The starting design is an antibody Fv directed at a bacterial RNA-binding protein.

Target: MCQMSVVYEKNGEREIVMENVTFLEVDAAGVRVSTLFAEPRVIAASYVKKIDFMGGVVTLAPVGEEKNG

Starting design: VH: QVQLVQSGAEVKETGESLNISCKVSGNSITDHSISWVRQMPGNGLEWMGRINPRKSKTNYRPSFQGHVTISADKSTSTAYLQWRSLKASDTAMYYCARDNLVGDIIIIDIESPLIWGQGTMVTVSS VL: EIVMTQSPLTLPVTPGAPASISCRSSQSLVFGNGLSLLDWYLQKPGQSPQLLIYLGSLRASGVPDRFSGSGSGTDFTLKISRVEAEDVGVYYCMQSRKLSDFGQGTRLEIK

Backbone model:
Amino acid sequence: MCQMSVVYEKNGEREIVMENVTFLEVDAAGVRVSTLFAEPRVIAASYVKKIDFMGGVVTLAPVGEEKNG
Amino acid sequence: QVQLVQSGAEVKETGESLNISCKVSGNSITDHSISWVRQMPGNGLEWMGRINPRKSKTNYRPSFQGHVTISADKSTSTAYLQWRSLKASDTAMYYCARDNLVGDIIIIDIESPLIWGQGTMVTVSS
Amino acid sequence: EIVMTQSPLTLPVTPGAPASISCRSSQSLVFGNGLSLLDWYLQKPGQSPQLLIYLGSLRASGVPDRFSGSGSGTDFTLKISRVEAEDVGVYYCMQSRKLSDFGQGTRLEIK
């Protein structure tokens, strides 16, 4: 089973979004990710910056203006 | 299924301290921020503040800064709203809500977005 | 703080008729590329608030399609295409662009 870790990167800092991700879809709200057994999560106002197939990591980054506080 | 279960109603006197709780229950591991919302009798909703456990940061509406303390205990998945000294004007319904801020990320869990607790009624008599 | 202004504050509606509630913010709520950090909640009598619309226009799970949200930036509208008896309650808009702020609420009543 091909499983990816999804991380979010902002200003050089990385945060884990979800592990064991098997499904990723981009839509108007952002990036939707899920596992085979877990309900999907939407990472709002993000885009796929990088996919490291050998390392099994997808890196997301913010699009546009971000939330304050 | 994720639920936010709040502590029971409180009847207190002016000047007493109070700590009310909001426990996140269910089979979900998350660092979602928790907000506290006040609703005074007959009035609308008023956002009080938010604790962001991933960033170890609490933000307050300025009018509540210094009057209440918002905290959390990750080991018990519980958020708290505390007063050192209650005022009669603190009589209100208090809700906790799990919002979509996780660290610096807006994350929407499709099946369980923006869940609210059942509320804790606080009555403060002089 | 961002001032959130709702209108009308009381909305009497005949069953089956459409309803429209306005929410205006004192600052832009734009988030990301074209989204706005604006939510709509309904508080039915005696209940906790429940989410109807998030990010300006997206319906929450289980919310009937007669509810729709529109607008961007500073001007937002919640529409109910045909009001039902169960829609009675107070509707709030809430911004989360900078901390969070609720509108004053709009009480929807059946007349």
């Amino acid at each position: 089973m091909c499983q990816m870790s999804v991380v979010y990167e902002k200003n050089g800092e990385r945060e884990i979004v979800m592990e064991n991700v098997t499904f990723l879809e981009v839509d108007a709200a952002g990036v939707r990710v899920s596992t085979l057994f877990a309900e999907p999560r939407v990472i709002a106002a993000s885009y796929v910056k990088k996919i490291d197939f050998m390392g099994g990591v997808v890196t997301l980054a913010p699009v546009g203006e971000e939330k304050n506080g | 299924q994720v639920q936010l279960v709040q502590s029971g109603a409180e009847v207190k006197e002016t000047g007493e301290s109070l700590n009310i709780s909001c426990k996140v229950s269910g089979n979900s591991i998350t660092d979602h921020s928790i907000s506290w919302v006040r609703q005074m009798p007959g009035n609308g909703l008023e956002w009080m503040g938010r604790i962001n456990p991933r960033k170890s940061k609490t933000n307050y509406r300025p009018s509540f800064q210094g009057h209440v303390t918002i905290s959390a205990d990750k080991s018990t998945s519980t958020a708290y709203l505390q007063w050192r000294s209650l005022k009669a004007s603190d009589t209100a319904m208090y809700y906790c809500a799990r919002d979509n801020l996780v660290g610096d990320i807006i994350i929407i869990d499709i099946e369980s977005p923006l869940i609210w607790g059942q509320g804790t009624m606080v009555t403060v008599s002089s | 703080e961002i001032v959130m202004t709702q209108s009308p504050l009381t909305l009497p509606v005949t069953p089956g008729a459409p309803a429209s509630i306005s929410c205006r913010s004192s600052q832009s709520l734009v988030f990301g590329n074209g989204l706005s950090l604006l939510d709509w909640y309904l508080q039915k009598p005696g209940q906790s608030p429940q989410l109807l619309i998030y990010l300006g226009s997206l319906r929450a799970s289980g919310v009937p399609d007669r509810f729709s949200g529109s607008g961007s930036g500073t001007d937002f509208t919640l529409k109910i295409s045909r009001v039902e008896a169960e829609d009675v309650g107070v509707y709030y808009c809430m911004q989360s662009r900078k901390l969070s702020d609720f509108g004053q609420g709009t009480r929807l009543e059946i007349k």

Residues are numbered sequentially along each chain. The prefixes H: and L: mark the antibody's heavy and light chains, and unprefixed residues belong to the target.

CDR-H3 lies along the target like an added strand, with H:Ile106, H:Ile108 and H:Ile110 forming main-chain hydrogen bonds to Ala44, Val42 and Pro40. In CDR-H2, H:Arg54 forms a salt bridge with Glu15, and H:Lys55 with Glu13 and Glu15. The light chain meets Ala29, Ala44, Ala45 and the tail from Val63 to Gly69.

Every structure and outcome here comes from computation, not from an assay. Each variant is compared with the template, the best design so far.

## Variant 1

H:p.Arg50Gly + H:p.Asn59Ile + L:p.Asn33Ser is predicted to be a large regression from the template. In the template, H:Arg50 hydrogen-bonds to the Gly69 backbone, H:Asn59 grazes that residue, and L:Asn33 rests against Val63. The variant cannot be placed reliably on the target, so its contacts are unknown and no single mutation can be blamed.

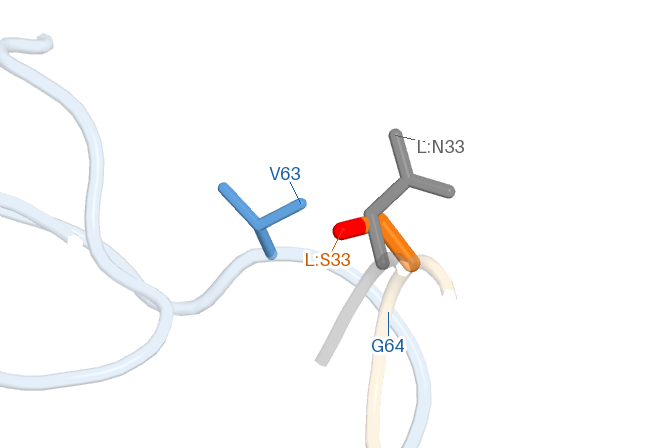
L:p.Asn33Ser near Val63 and Gly64, overlaid on the template's pose, with the old side chain gray, the new one orange and target residues blue. These views use one predicted model apiece and draw its polar contacts as dashes; the description keeps to bonds found in a majority of the models.

## Variant 2

The binder is altered by H:p.Ile107Arg + H:p.Glu111Met + L:p.Ser96Asn, and its predicted grip loosens sharply. The original residues contact Arg41, Glu39 and Lys67, respectively. Arginine at H:107 would put a positive charge beside Arg41, a plausible source of repulsion, but no dependable pose emerges to test that idea.

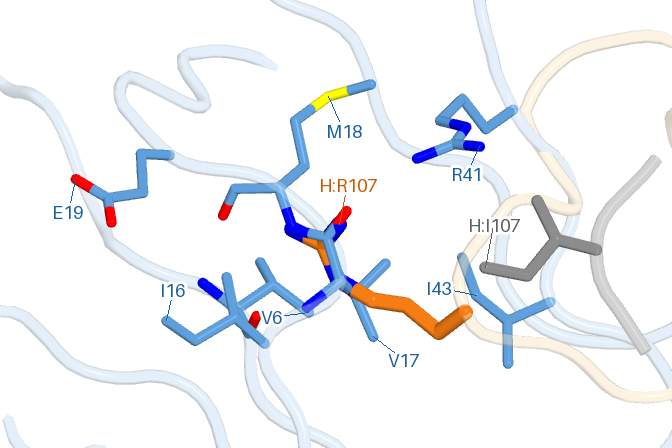
H:p.Ile107Arg near Val17, Arg41 and Ile43, overlaid on the template's pose.

## Variant 3

Introduced alone, L:p.Ser96Glu is an improvement for predicted binding. This CDR-L3 residue keeps its backbone hydrogen bond to Lys67, while L:Val30 gains contact with Glu65 and L:Lys98 leaves Asn68. An acid might suit the neighborhood of a lysine, but no salt bridge appears, so the contacts do not clearly explain the gain. This variant becomes the template.

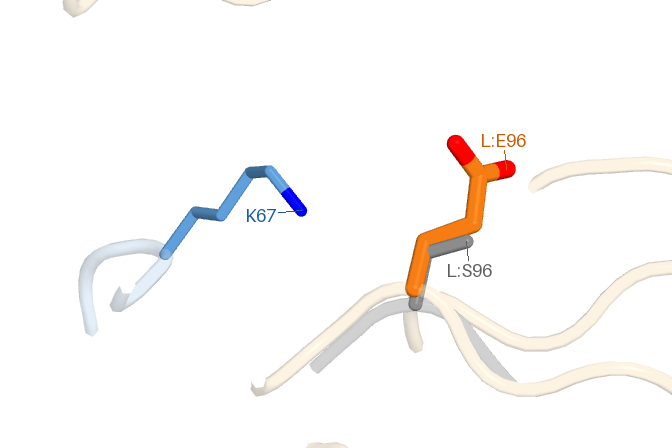
L:p.Ser96Glu beside Lys67.

## Variant 4

H:p.Arg50Val + H:p.Asp104Ile + H:p.Ile106Leu falls far below the template in the prediction. The mutations remove the arginine that bonds to Gly69, replace an aspartate near Glu13 and Glu15, and reshape the side chain lying against Ala44 and Lys67. Removing an acid from among acids looks sensible, yet the combination yields no trustworthy pose, and the cause remains open.

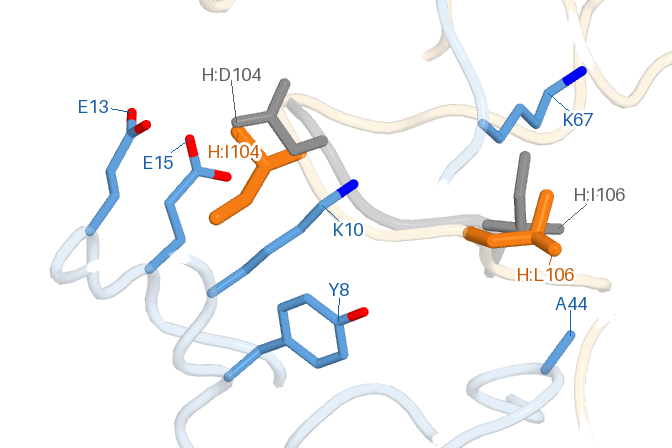
H:p.Asp104Ile and H:p.Ile106Leu with Tyr8, Lys10, Glu13, Glu15, Ala44 and Lys67.

## Variant 5

With H:p.Ile108Phe + L:p.Gly32His, the modelled grip loosens. H:Phe108 keeps the main-chain bond to Val42 and adds packing on Ala44. In CDR-L1, L:His32 touches Ala29, Ala45 and Val63 but loses glycine's main-chain bond to Glu65, and its neighbors L:Val30 and L:Phe31 lose contact with Glu65 and Glu66, respectively. The added bulk may disturb the loop's fit more than the new packing repays.

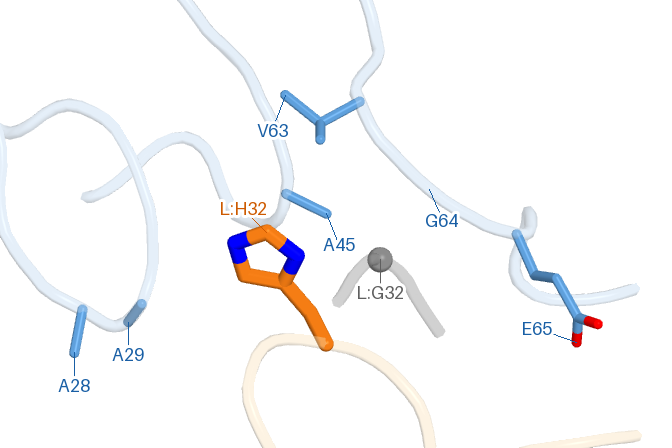
L:p.Gly32His among Ala29, Ala45, Val63 and Glu65.

## Variant 6

H:p.Glu111Asn + L:p.Phe31Pro + L:p.Asn33Arg is a step forward for predicted binding. H:Asn111 hydrogen-bonds to Glu39, which glutamate only packed against, and a neutral amide plausibly suits this acidic partner better. L:Pro31 gives up phenylalanine's contacts with Ala44, Glu66 and Lys67, keeps Ala45 and reaches Val63. L:Arg33 also packs on Val63, which asparagine only brushed.

Nearby, L:Leu35 gains a main-chain bond to Ala28, suggesting that CDR-L1 settles differently, while H:His32 and H:Arg50 lose their bonds to Arg41 and Gly69. The credit cannot be divided, and all three mutations enter the template.

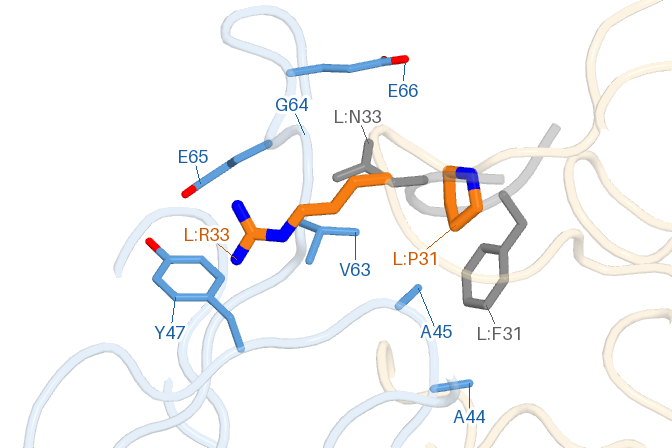
L:p.Phe31Pro and L:p.Asn33Arg near Ala45, Val63 and Glu65.

## Variant 7

L:p.Glu96Gly brings essentially no predicted change from the template. L:Glu96 now has no persistent target contact, and neither does glycine. L:Leu99 picks up Gly69 as L:Pro31 loses Val63. A side chain that helped earlier thus appears dispensable in this setting, although the template retains it.

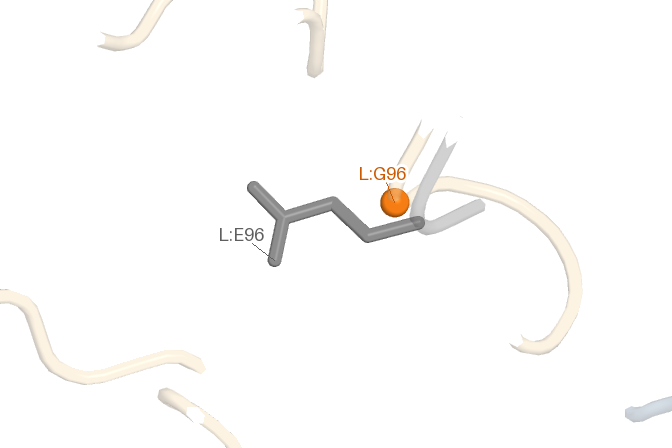
L:p.Glu96Gly, with no target residue close enough to be drawn.

## Variant 8

The mutations H:p.Asp104Ile + H:p.Ile107Trp greatly weaken the computed grip. H:Ile104 keeps the backbone bond to Glu15 and packs on Tyr8, Glu13 and Glu15, but loses Lys10. H:Trp107 extends beyond Arg41 and Ile43 to Val17 and Met18, while H:Ile105 loses Glu15 and H:Asn111 its packing on Glu39. Broader contact need not mean better fit: the indole may crowd CDR-H3, or isoleucine may suit this charged patch poorly.

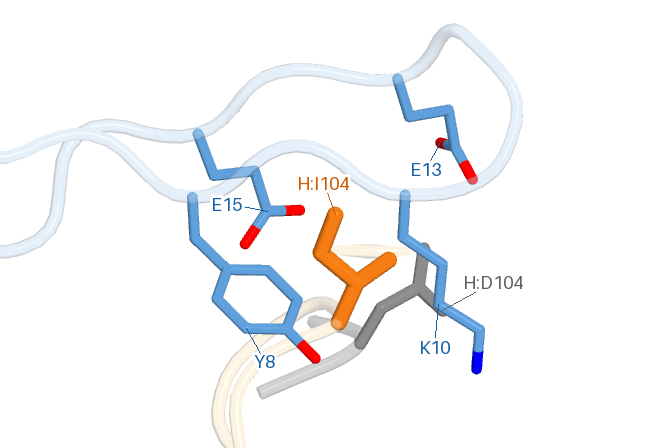
H:p.Asp104Ile among Tyr8, Lys10, Glu13 and Glu15.

## Variant 9

In this binder, L:p.Leu35Ala is about neutral for predicted binding. Alanine loses leucine's packing on Ala28 but preserves the main-chain bond to it and the contact with Ala29. The backbone therefore seems to matter more here than side-chain size. The template keeps leucine.

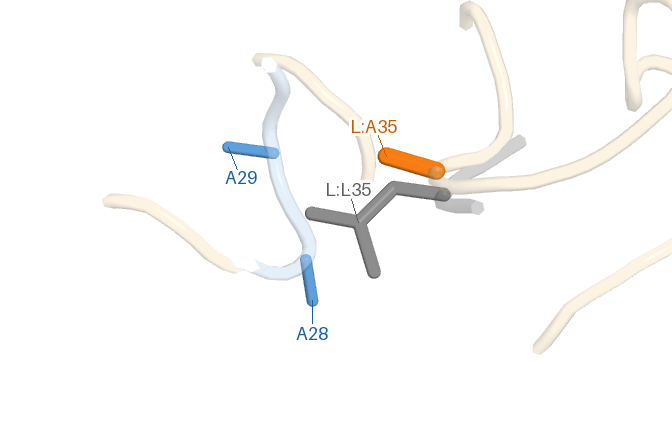
L:p.Leu35Ala beside Ala28 and Ala29.

## Variant 10

H:p.Ile105Val is predicted to be roughly level with the template. Valine, one carbon shorter, still packs on Tyr8 but no longer reaches Glu15. A branched hydrophobic side chain against the aromatic ring appears sufficient. Isoleucine stays in the template.

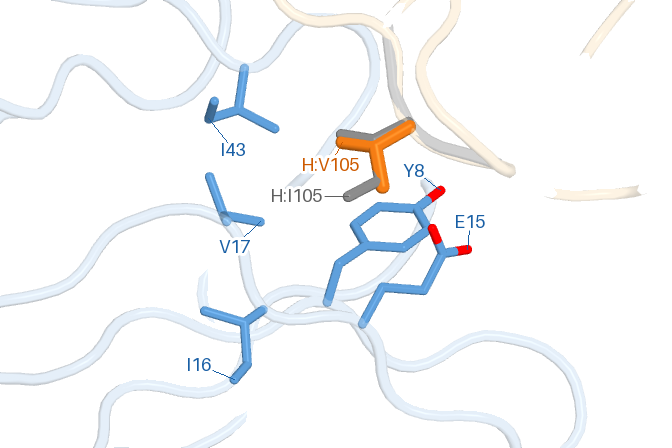
H:p.Ile105Val near Tyr8, Glu15, Val17 and Ile43.

## Variant 11

After H:p.Arg54Glu + H:p.Asp104Leu + H:p.Ile105Lys, the expected grip is much looser. H:Arg54 lies at the edge of Glu15 and Ile16, where glutamate would bring acid toward acid. Leucine removes the charge beside Lys10, and lysine puts one where isoleucine meets Tyr8. Any of these could hurt, but the model finds no convincing pose to distinguish them.

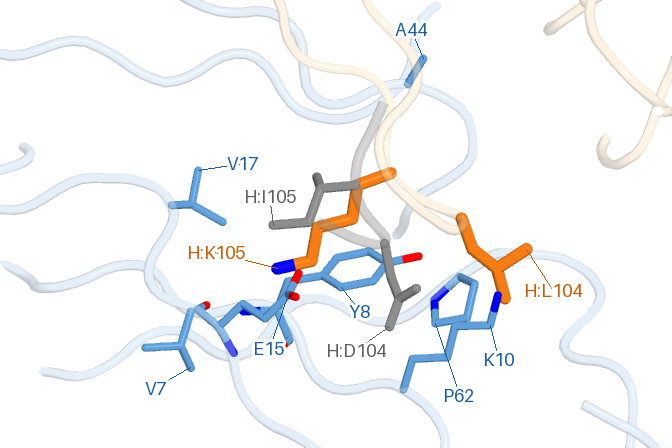
H:p.Ile105Lys and H:p.Asp104Leu near Tyr8, Lys10 and Glu15, overlaid on the template's pose.

## Variant 12

H:p.Asn111Arg + L:p.Arg33Lys + L:p.Leu37Tyr is a major setback for predicted binding. Despite its complementary charge, H:Arg111 only packs on Glu39, and the hydrogen bond disappears. L:Lys33 loses Val63, while L:Tyr37 reaches Glu66 and Lys67 where leucine merely skimmed Ala44. The binder shifts, separating H:Asp104 from Lys10 and L:Pro31 from Ala45. The new contacts with the tail apparently fail to compensate.

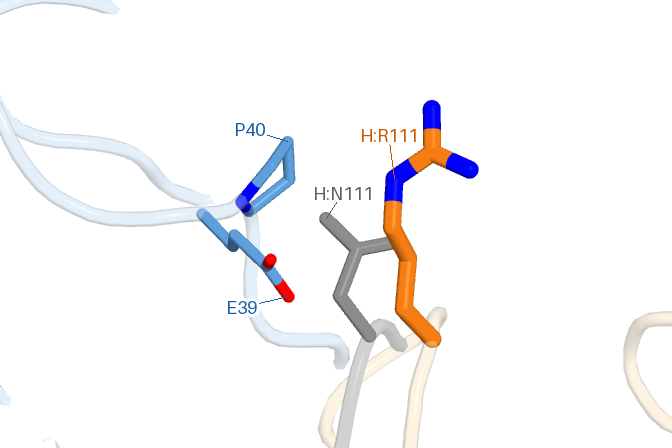
H:p.Asn111Arg beside Glu39 and Pro40.

## Variant 13

H:p.Ile107Val + L:p.Pro31Gly marks a steep predicted decline from the template. H:Val107 retains both Arg41 and Ile43, whereas L:Gly31 leaves Ala45 and Val63 and only grazes Glu65 and Glu66. The pose moves, detaching L:Leu35 from Ala28 and L:Leu55 from Ala29. Exchanging rigid proline for flexible glycine may unsettle CDR-L1, although valine's contribution is not isolated.

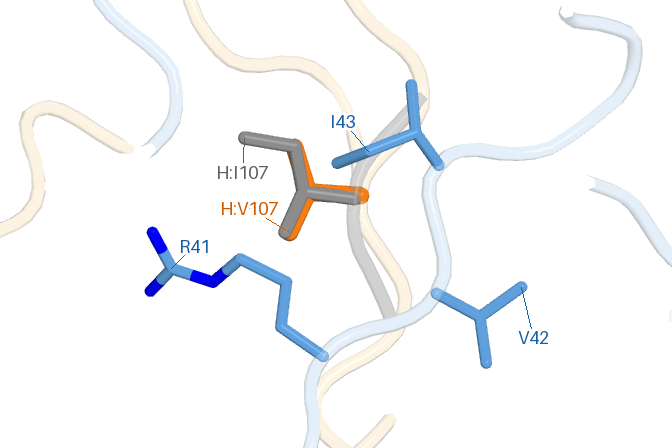
H:p.Ile107Val beside Arg41, Val42 and Ile43.

## Variant 14

When the binder carries H:p.Arg54Asn + H:p.Gly103Glu + L:p.Leu35Pro, its modelled grip slackens greatly. H:Asn54 loses arginine's light contact with Glu15 and Ile16. H:Glu103 presses a negative charge against Glu15, which glycine scarcely touched, and H:Lys55 loses its salt bridge to Glu13. L:Pro35 packs on Ala29 and Ala45 but, lacking an amide hydrogen, may be unable to sustain the main-chain bond to Ala28, which disappears. Both that loss and charge repulsion are plausible causes.

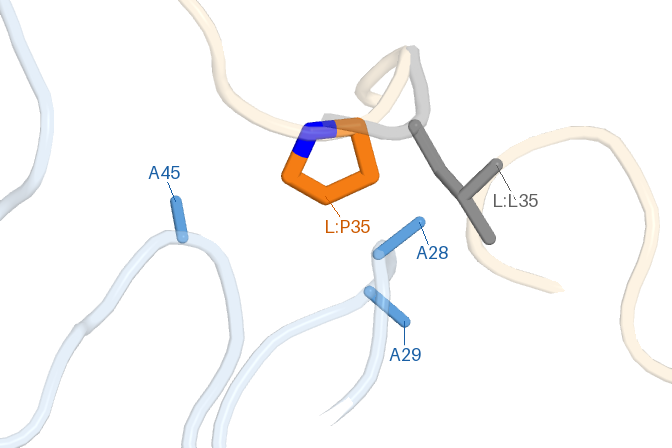
L:p.Leu35Pro near Ala28, Ala29 and Ala45.

## Variant 15

Introduced together, H:p.Ile107Ala + L:p.Leu58Met improve predicted binding. H:Ala107 keeps Arg41 but releases Ile43, which H:Ile105 now contacts, perhaps because the smaller side chain makes room. In CDR-L2, L:Met58 trades a glancing contact with Ala29 for one with Arg32. L:Arg97 regains a salt bridge with Glu65, while L:Pro31 loses Val63. Neither mutation is tested alone, and both are carried forward.

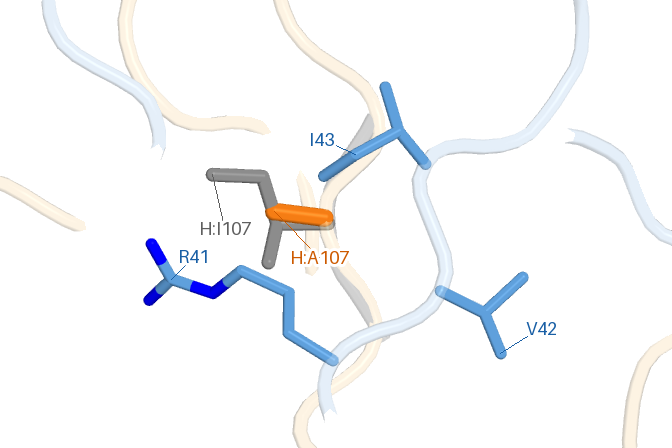
H:p.Ile107Ala beside Arg41, Val42 and Ile43.

## The resulting design and what the target favors

Variant 15 is the best design overall, with a confidently modelled interface and far better predicted binding than the start. It carries H:p.Ile107Ala + H:p.Glu111Asn + L:p.Phe31Pro + L:p.Asn33Arg + L:p.Leu58Met + L:p.Ser96Glu.

Final design: VH: QVQLVQSGAEVKETGESLNISCKVSGNSITDHSISWVRQMPGNGLEWMGRINPRKSKTNYRPSFQGHVTISADKSTSTAYLQWRSLKASDTAMYYCARDNLVGDIIAIDINSPLIWGQGTMVTVSS VL: EIVMTQSPLTLPVTPGAPASISCRSSQSLVPGRGLSLLDWYLQKPGQSPQLLIYLGSMRASGVPDRFSGSGSGTDFTLKISRVEAEDVGVYYCMQERKLSDFGQGTRLEIK

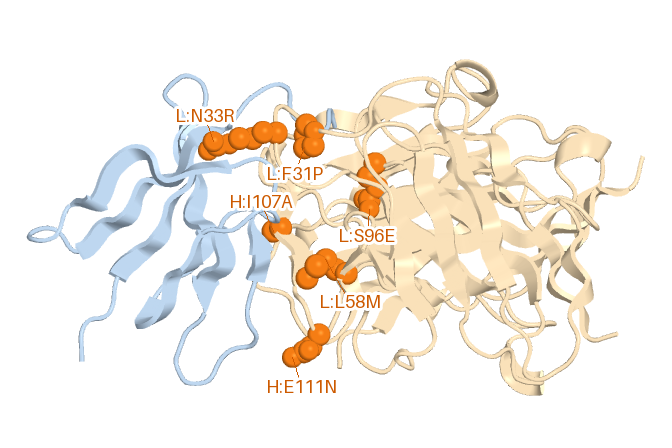
The whole final complex, with the target pale blue, the binder pale orange and side chains that differ from the start as orange spheres.

The predictions favor an extended CDR-H3 whose main chain pairs with Pro40, Val42 and Ala44. Along it, they favor isoleucine or valine at H:105 against Tyr8, a small residue at H:107, and a neutral amide at H:111 beside Glu39, the last two supported only in combinations. Complementary charges surround this core: H:Arg54 and H:Lys55 face the Glu13–Glu15 patch, H:Asp109 meets Arg41, and L:Arg97 meets Glu65.

On the light chain, the favored arrangement has proline at L:31 against Ala45, arginine at L:33 against Val63, and the L:35 backbone bonded to Ala28, with leucine or alanine serving about equally.

Changes to avoid, with the caution that each fares poorly only alongside others, include hydrophobic replacements for H:Asp104, added acids near Glu15, arginine or tryptophan at H:107, glycine at L:31, bulk at L:32 and proline at L:35.